Nanobody designs against a four helix bundle protein

Target, a four helix bundle protein from Bacillales: MTVFAKCRDLIAYTFQITNNTTRFPKRIRFTVTNRLQEMTLLMYENLLMANEIFPVDAEDVRERKRYQQKTLALSKQVLFLIELSLEQGRIEAGSASYWSGLVEEVQKLTGKWMQSDSRRFQNL

Starting nanobody, numbered sequentially along the chain: QLQLVESGGGLVQAGGSLRLSCTASGRIFIMGWFRQGPGKEREFVASIDWIDGSTYYADSVKGRFTISRDNAKNTLYLQMNSLKSEDTAVYYCAKSLLGFIDEDEITTDDFDVWGKGTRVTVSS

All structures and changes in binding described here come from computation, not experiment.

1. Q: The binder's D49 forms a salt bridge with target R120. What does D49E do? A: The design ranks lower than the starting nanobody, which remains the baseline. The complex cannot be modelled with confidence, so the new contacts are unknown. Glutamate keeps the charge but is one carbon longer, which suggests that reach matters here.

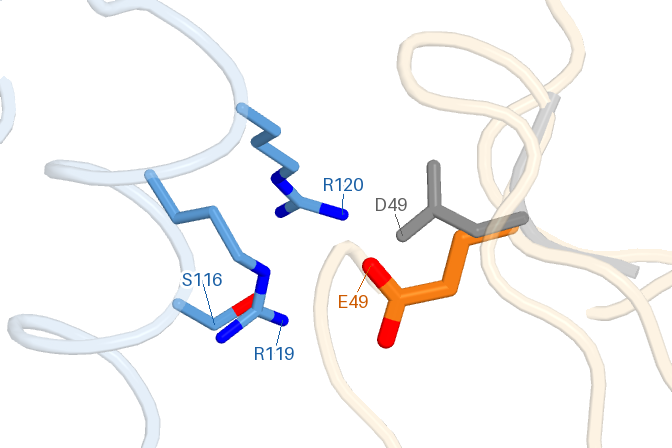
D49E beside target S116, R119 and R120, with the old side chain gray, the new one orange and the target's residues blue. Throughout, dashed lines are the polar contacts of just the one model drawn; the discussion ignores those that don't recur across predictions.

2. Q: Binder F100 rests against target K112, W113 and S116. How does F100Y, which adds a hydroxyl to the ring, compare? A: It is predicted to be neutral and is not kept. Tyrosine meets the same target residues, so the ring probably does the work while the hydroxyl adds little.

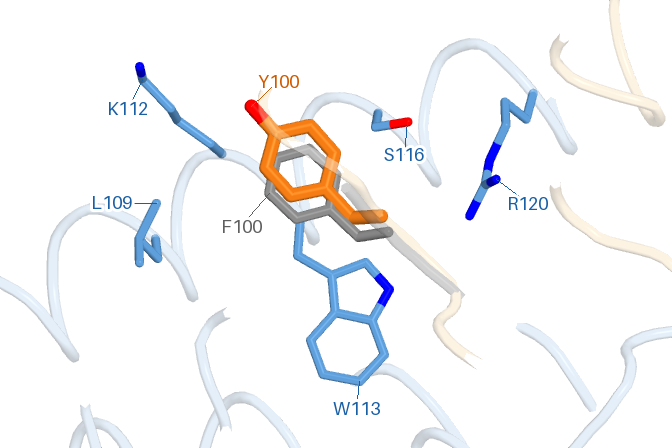
F100Y with target L109, K112, W113, S116 and R120.

3. Q: Binder R27 lies against target F54, which binder I28 only grazes. What follows from R27F+I28S? A: The pair is predicted to impair binding, and the baseline stands. No reliable placement of the binder emerges, so contacts cannot explain the result. Either the trade of arginine for a ring or the loss of isoleucine's hydrophobic bulk could be responsible.

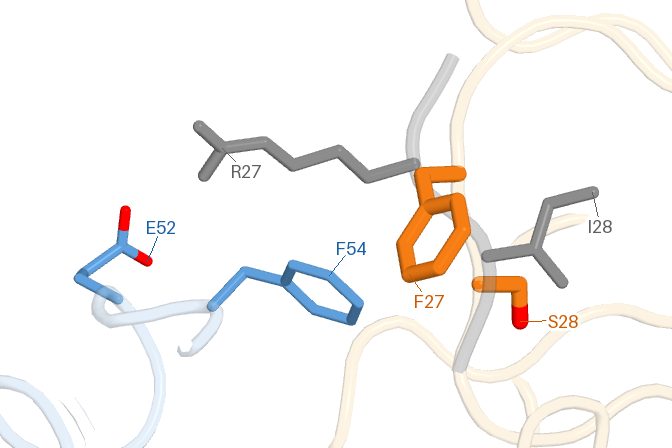
R27F+I28S with target E52 and F54.

4. Q: F100W puts a larger ring where the binder's phenylalanine meets target K112, W113 and S116. Where does it rank? A: About level with the baseline, so phenylalanine stays. Tryptophan keeps target K112 and W113 and touches L109 in place of S116, while binder F29 loses contact with target R64. The site seems to accept different aromatic rings without rewarding extra size.

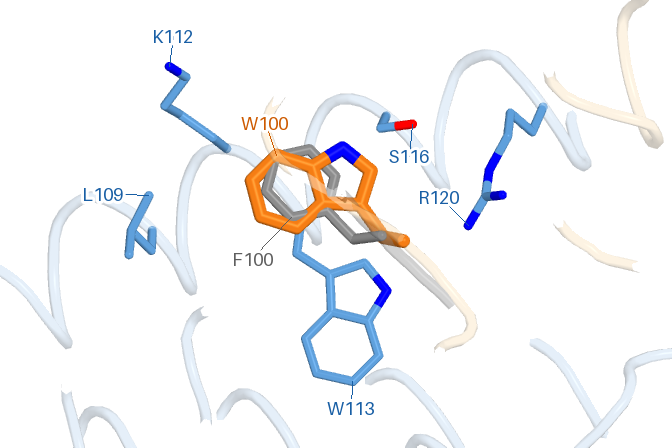
F100W with target L109, K112, W113, S116 and R120.

5. Q: Binder G99 hydrogen-bonds through its backbone to target N51 and R120. What is the effect of G99Y? A: This design is a poorer predicted binder and is set aside. Its modelled position is too uncertain to yield contacts. Glycine lets a backbone approach its partner closely, and a tyrosine ring may not fit in the space available.

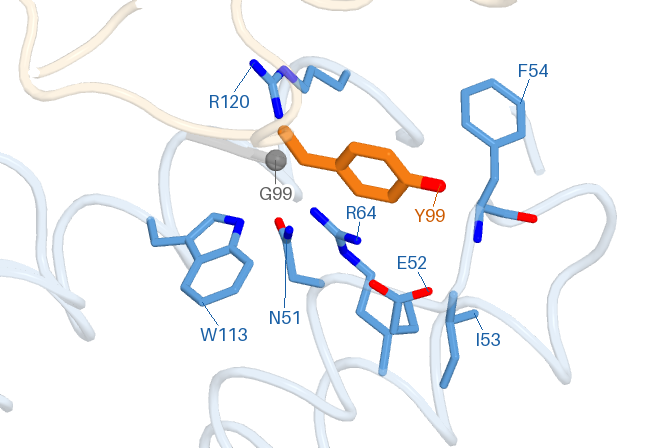
G99Y with target N51, E52, I53, F54, R64, W113 and R120.

6. Q: The backbone of binder L97 hydrogen-bonds to target N51. What happens when L97R brings in a positive charge? A: The ranking is essentially unchanged, and leucine is retained. Arginine makes the same backbone bond, which plausibly depends little on the side chain. Elsewhere, binder F29 parts from target R64 and binder I51 from target F121, at no evident net cost.

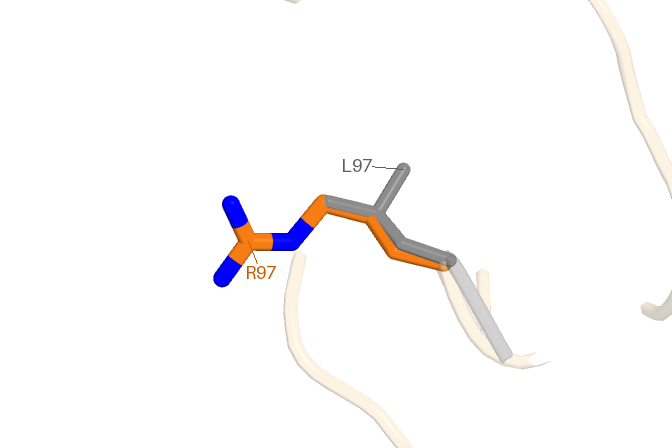
L97R, with no target residue near enough to be drawn.

7. Q: L97K places lysine at the same binder position, where leucine's backbone bonds to target N51. How does it fare? A: It scores about even with the baseline and is not carried forward. The backbone bond persists, and binder F29 again loses target R64. With leucine, arginine and lysine ranking alike, this position appears to contribute mainly through its backbone.

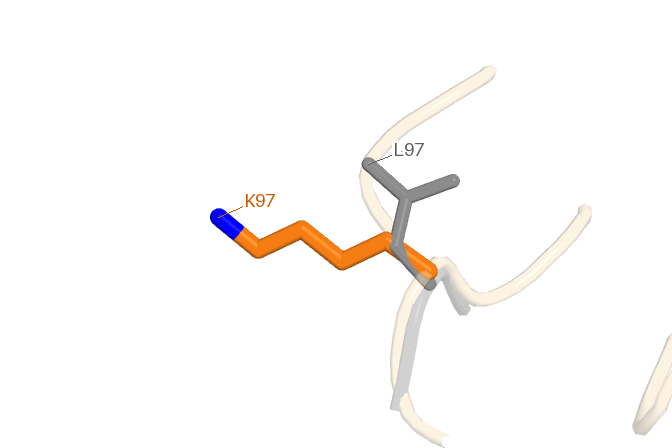
L97K, with no target residue within drawing distance.

8. Q: Binder F29 sits against target F54 and R64, while binder D110 touches target T2 and hydrogen-bonds to its backbone. What does F29W+D110L do? A: It is predicted to improve binding, and both edits enter the baseline. Binder W29 keeps target F54 and R64 and also reaches R120 and F121, while binder L110 touches target T2 without the hydrogen bond. Binder I51 gains target F54, and binder E105 loses its packing and backbone bond with target M1. The broad tryptophan ring may help by covering more aromatic and arginine surface, but neither edit can be credited alone.

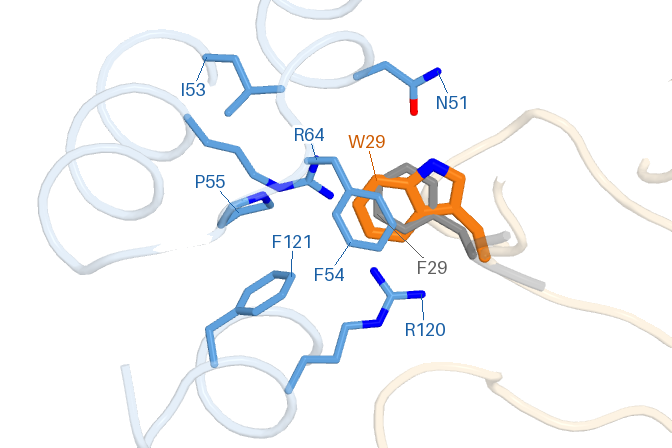
F29W with target N51, I53, F54, P55, R64, R120 and F121.

9. Q: In the new baseline, binder D102 forms a salt bridge with target K112, and binder L110 contacts target T2. How does D102N+L110I compare? A: It scores below the baseline, and neither edit is kept. Binder N102 rests against target L109 with no salt bridge, while binder I110 still meets target T2. Losing the charge opposite the lysine is a likely cause, although isoleucine's different branching could also matter.

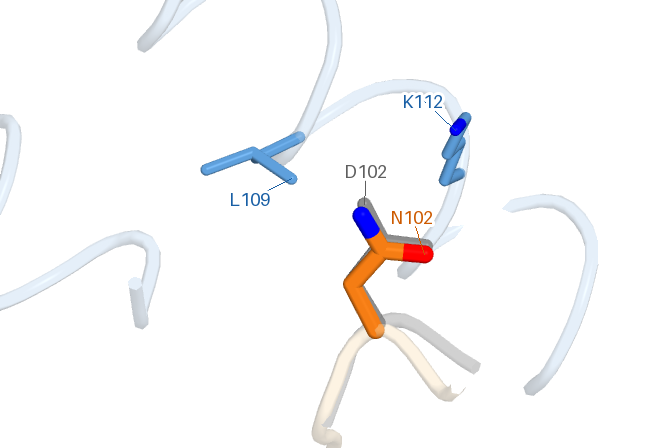
D102N with target L109 and K112.

10. Q: With W29 and L110 in the binder, its G99 backbone still bonds to target N51 and R120. What does G99Y do in this setting? A: The edit is predicted to be strongly deleterious and is dropped. Once more there is no trustworthy model of the complex. A loss on both baselines supports the inference that a bulky ring crowds this spot.

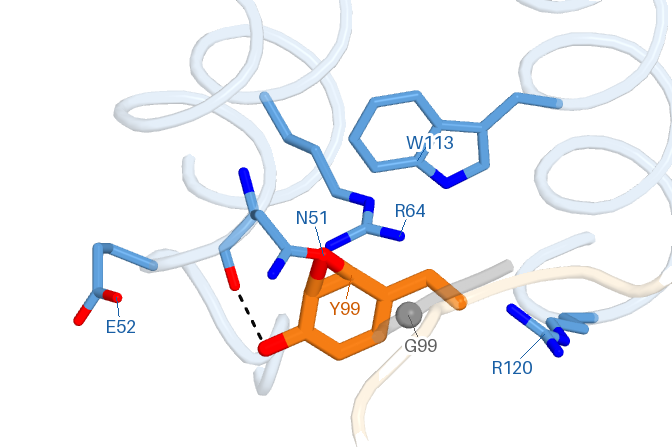
G99Y with target N51, E52, R64, W113 and R120.

11. Q: D102Q swaps the binder aspartate that pairs with target K112 for a longer, neutral amide. Where does this design rank? A: Lower than the baseline, so aspartate stays. Glutamine touches target K112 but cannot form a salt bridge. Binder D104 also loses its bridge to that lysine, and binder W29 loses target R120. Since this edit stands alone, it gives firmer grounds to think that a negative charge is favored at binder position 102.

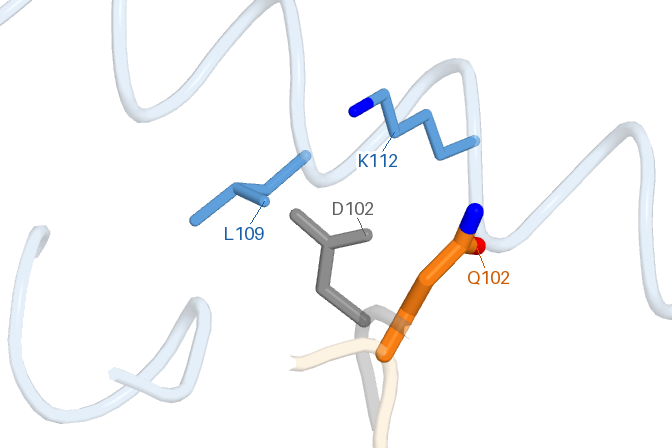
D102Q with target L109 and K112.

12. Q: G99S adds a short polar side chain to the binder glycine whose backbone bonds to target N51 and R120. What is the result? A: The design is a better predicted binder and becomes the baseline. Serine preserves the backbone bonds and adds hydrogen bonds to target N51 and R64, while binder W29 gives up its contact with target R64. Serine is probably small enough to fit where tyrosine is not, and its hydroxyl finds polar partners close by.

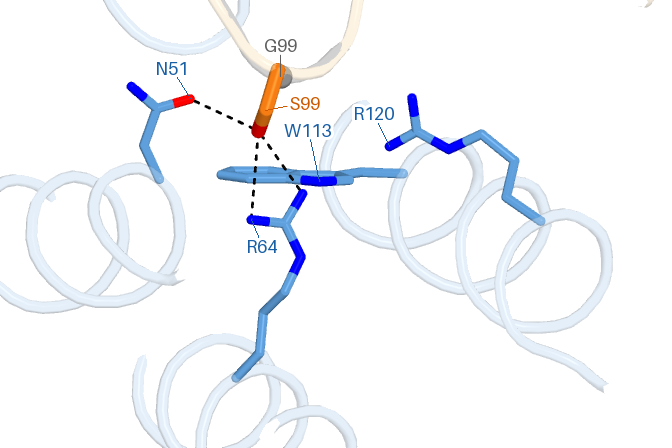
G99S with target N51, R64, W113 and R120.

13. Q: Binder F100 lies against target K112, W113 and S116, and binder L110 now touches target M1 and T2. How does F100L+L110Y fare? A: It ranks far lower, leaving the baseline as it is. Binder L100 retains only target W113, and binder Y110 only target T2. Leucine may be unable to cover the helix surface that phenylalanine, tyrosine and tryptophan all span. The bulky ring at binder position 110 could share the blame, as neither edit is tested alone.

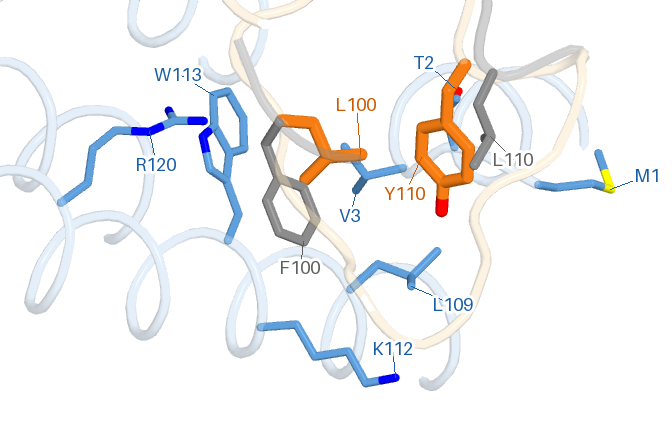
F100L+L110Y with target M1, T2, V3, L109, K112, W113 and R120.

14. Q: Binder E105 has no consistent contact with the target in the current baseline. What comes of shortening it with E105D? A: Predicted binding stays about the same, and glutamate remains. Aspartate only brushes target M1. An edit that preserves charge at the fringe of the interface probably has little to gain or disturb.

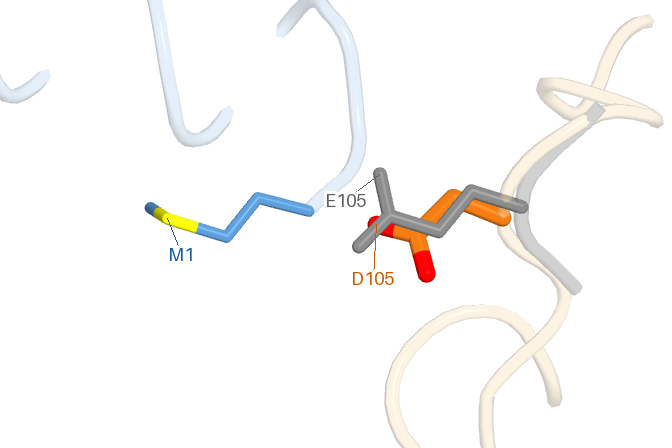
E105D with target M1.

15. Q: Binder L110 rests against target M1 and T2. What happens when L110Q makes it polar? A: The design scores above the baseline and replaces it. Glutamine touches the same target residues, so the contacts do not explain the gain. One possibility is that a flexible, neutral amide suits the polar start of the target chain better than leucine does.

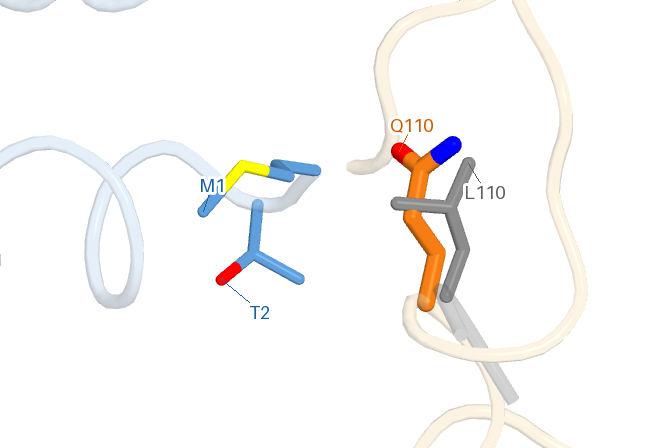
L110Q with target M1 and T2.

16. Q: Binder F100 contacts target K112, W113 and S116, while binder D109 skims target M1 and T2. What does F100Y+D109E do? A: The pair is predicted to impair binding and is not adopted. Each new residue keeps the contacts of the old one, though binder W29 loses target R120. The earlier neutral result for F100Y casts suspicion on D109E or the combination, but that result comes from a different baseline, so the cause stays open.

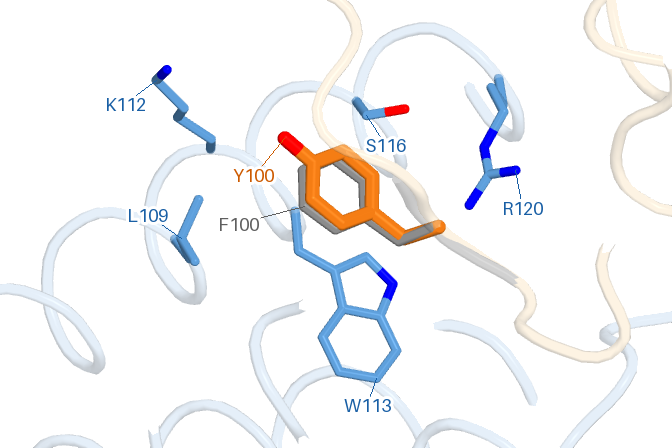
F100Y with target L109, K112, W113, S116 and R120.

The best design overall is design 15, which carries F29W+G99S+D110Q relative to the starting nanobody. It ranks far higher than the start, and its interface is modelled with confidence.

Final sequence: QLQLVESGGGLVQAGGSLRLSCTASGRIWIMGWFRQGPGKEREFVASIDWIDGSTYYADSVKGRFTISRDNAKNTLYLQMNSLKSEDTAVYYCAKSLLSFIDEDEITTDQFDVWGKGTRVTVSS

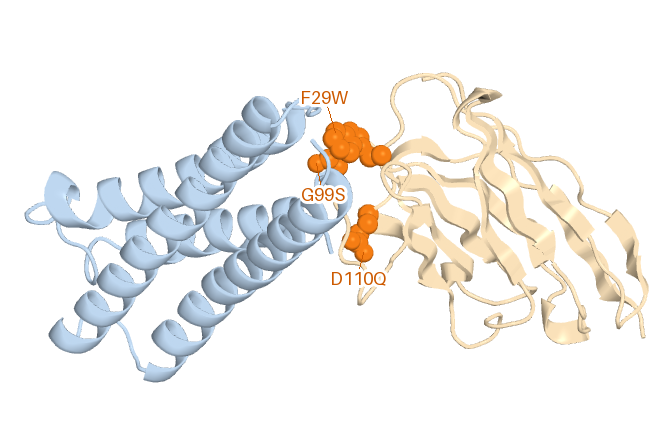
The whole final complex, with the target pale blue, the binder pale orange and the side chains that differ from the start as orange spheres.

Against this target, the predictions favor aromatic side chains at binder positions 29 and 100, with a small polar residue at 99. Binder W29 covers target F54, R120 and F121 together with binder I51, although its benefit is seen only alongside an edit at 110. Binder F100 lies along the target helix bearing K112, W113 and S116, where tyrosine or tryptophan as a lone edit does about as well. Binder S99 keeps its backbone bonds to target N51 and R120 while its hydroxyl reaches target N51 and R64.

Around these, the predictions favor acidic side chains facing the target's positive charges. In the final model, binder D102 and D104 pair with target K112, binder D49 with target R119 and R120, and binder D52 and E103 with target R119. Of these positions only 49 and 102 are varied, and aspartate ranks best at both. Near the start of the target chain, binder L98 meets target T2 and F4, and glutamine is preferred to leucine at binder position 110. Binder positions 97 and 105 tolerate the edits tried.

The binder edits to avoid, on these predictions, are a bulky ring at 99, a longer acid at 49 and a neutral amide at 102. F100L+L110Y, R27F+I28S and F100Y+D109E are also disfavored, the first strongly, though each can be judged only as a pair.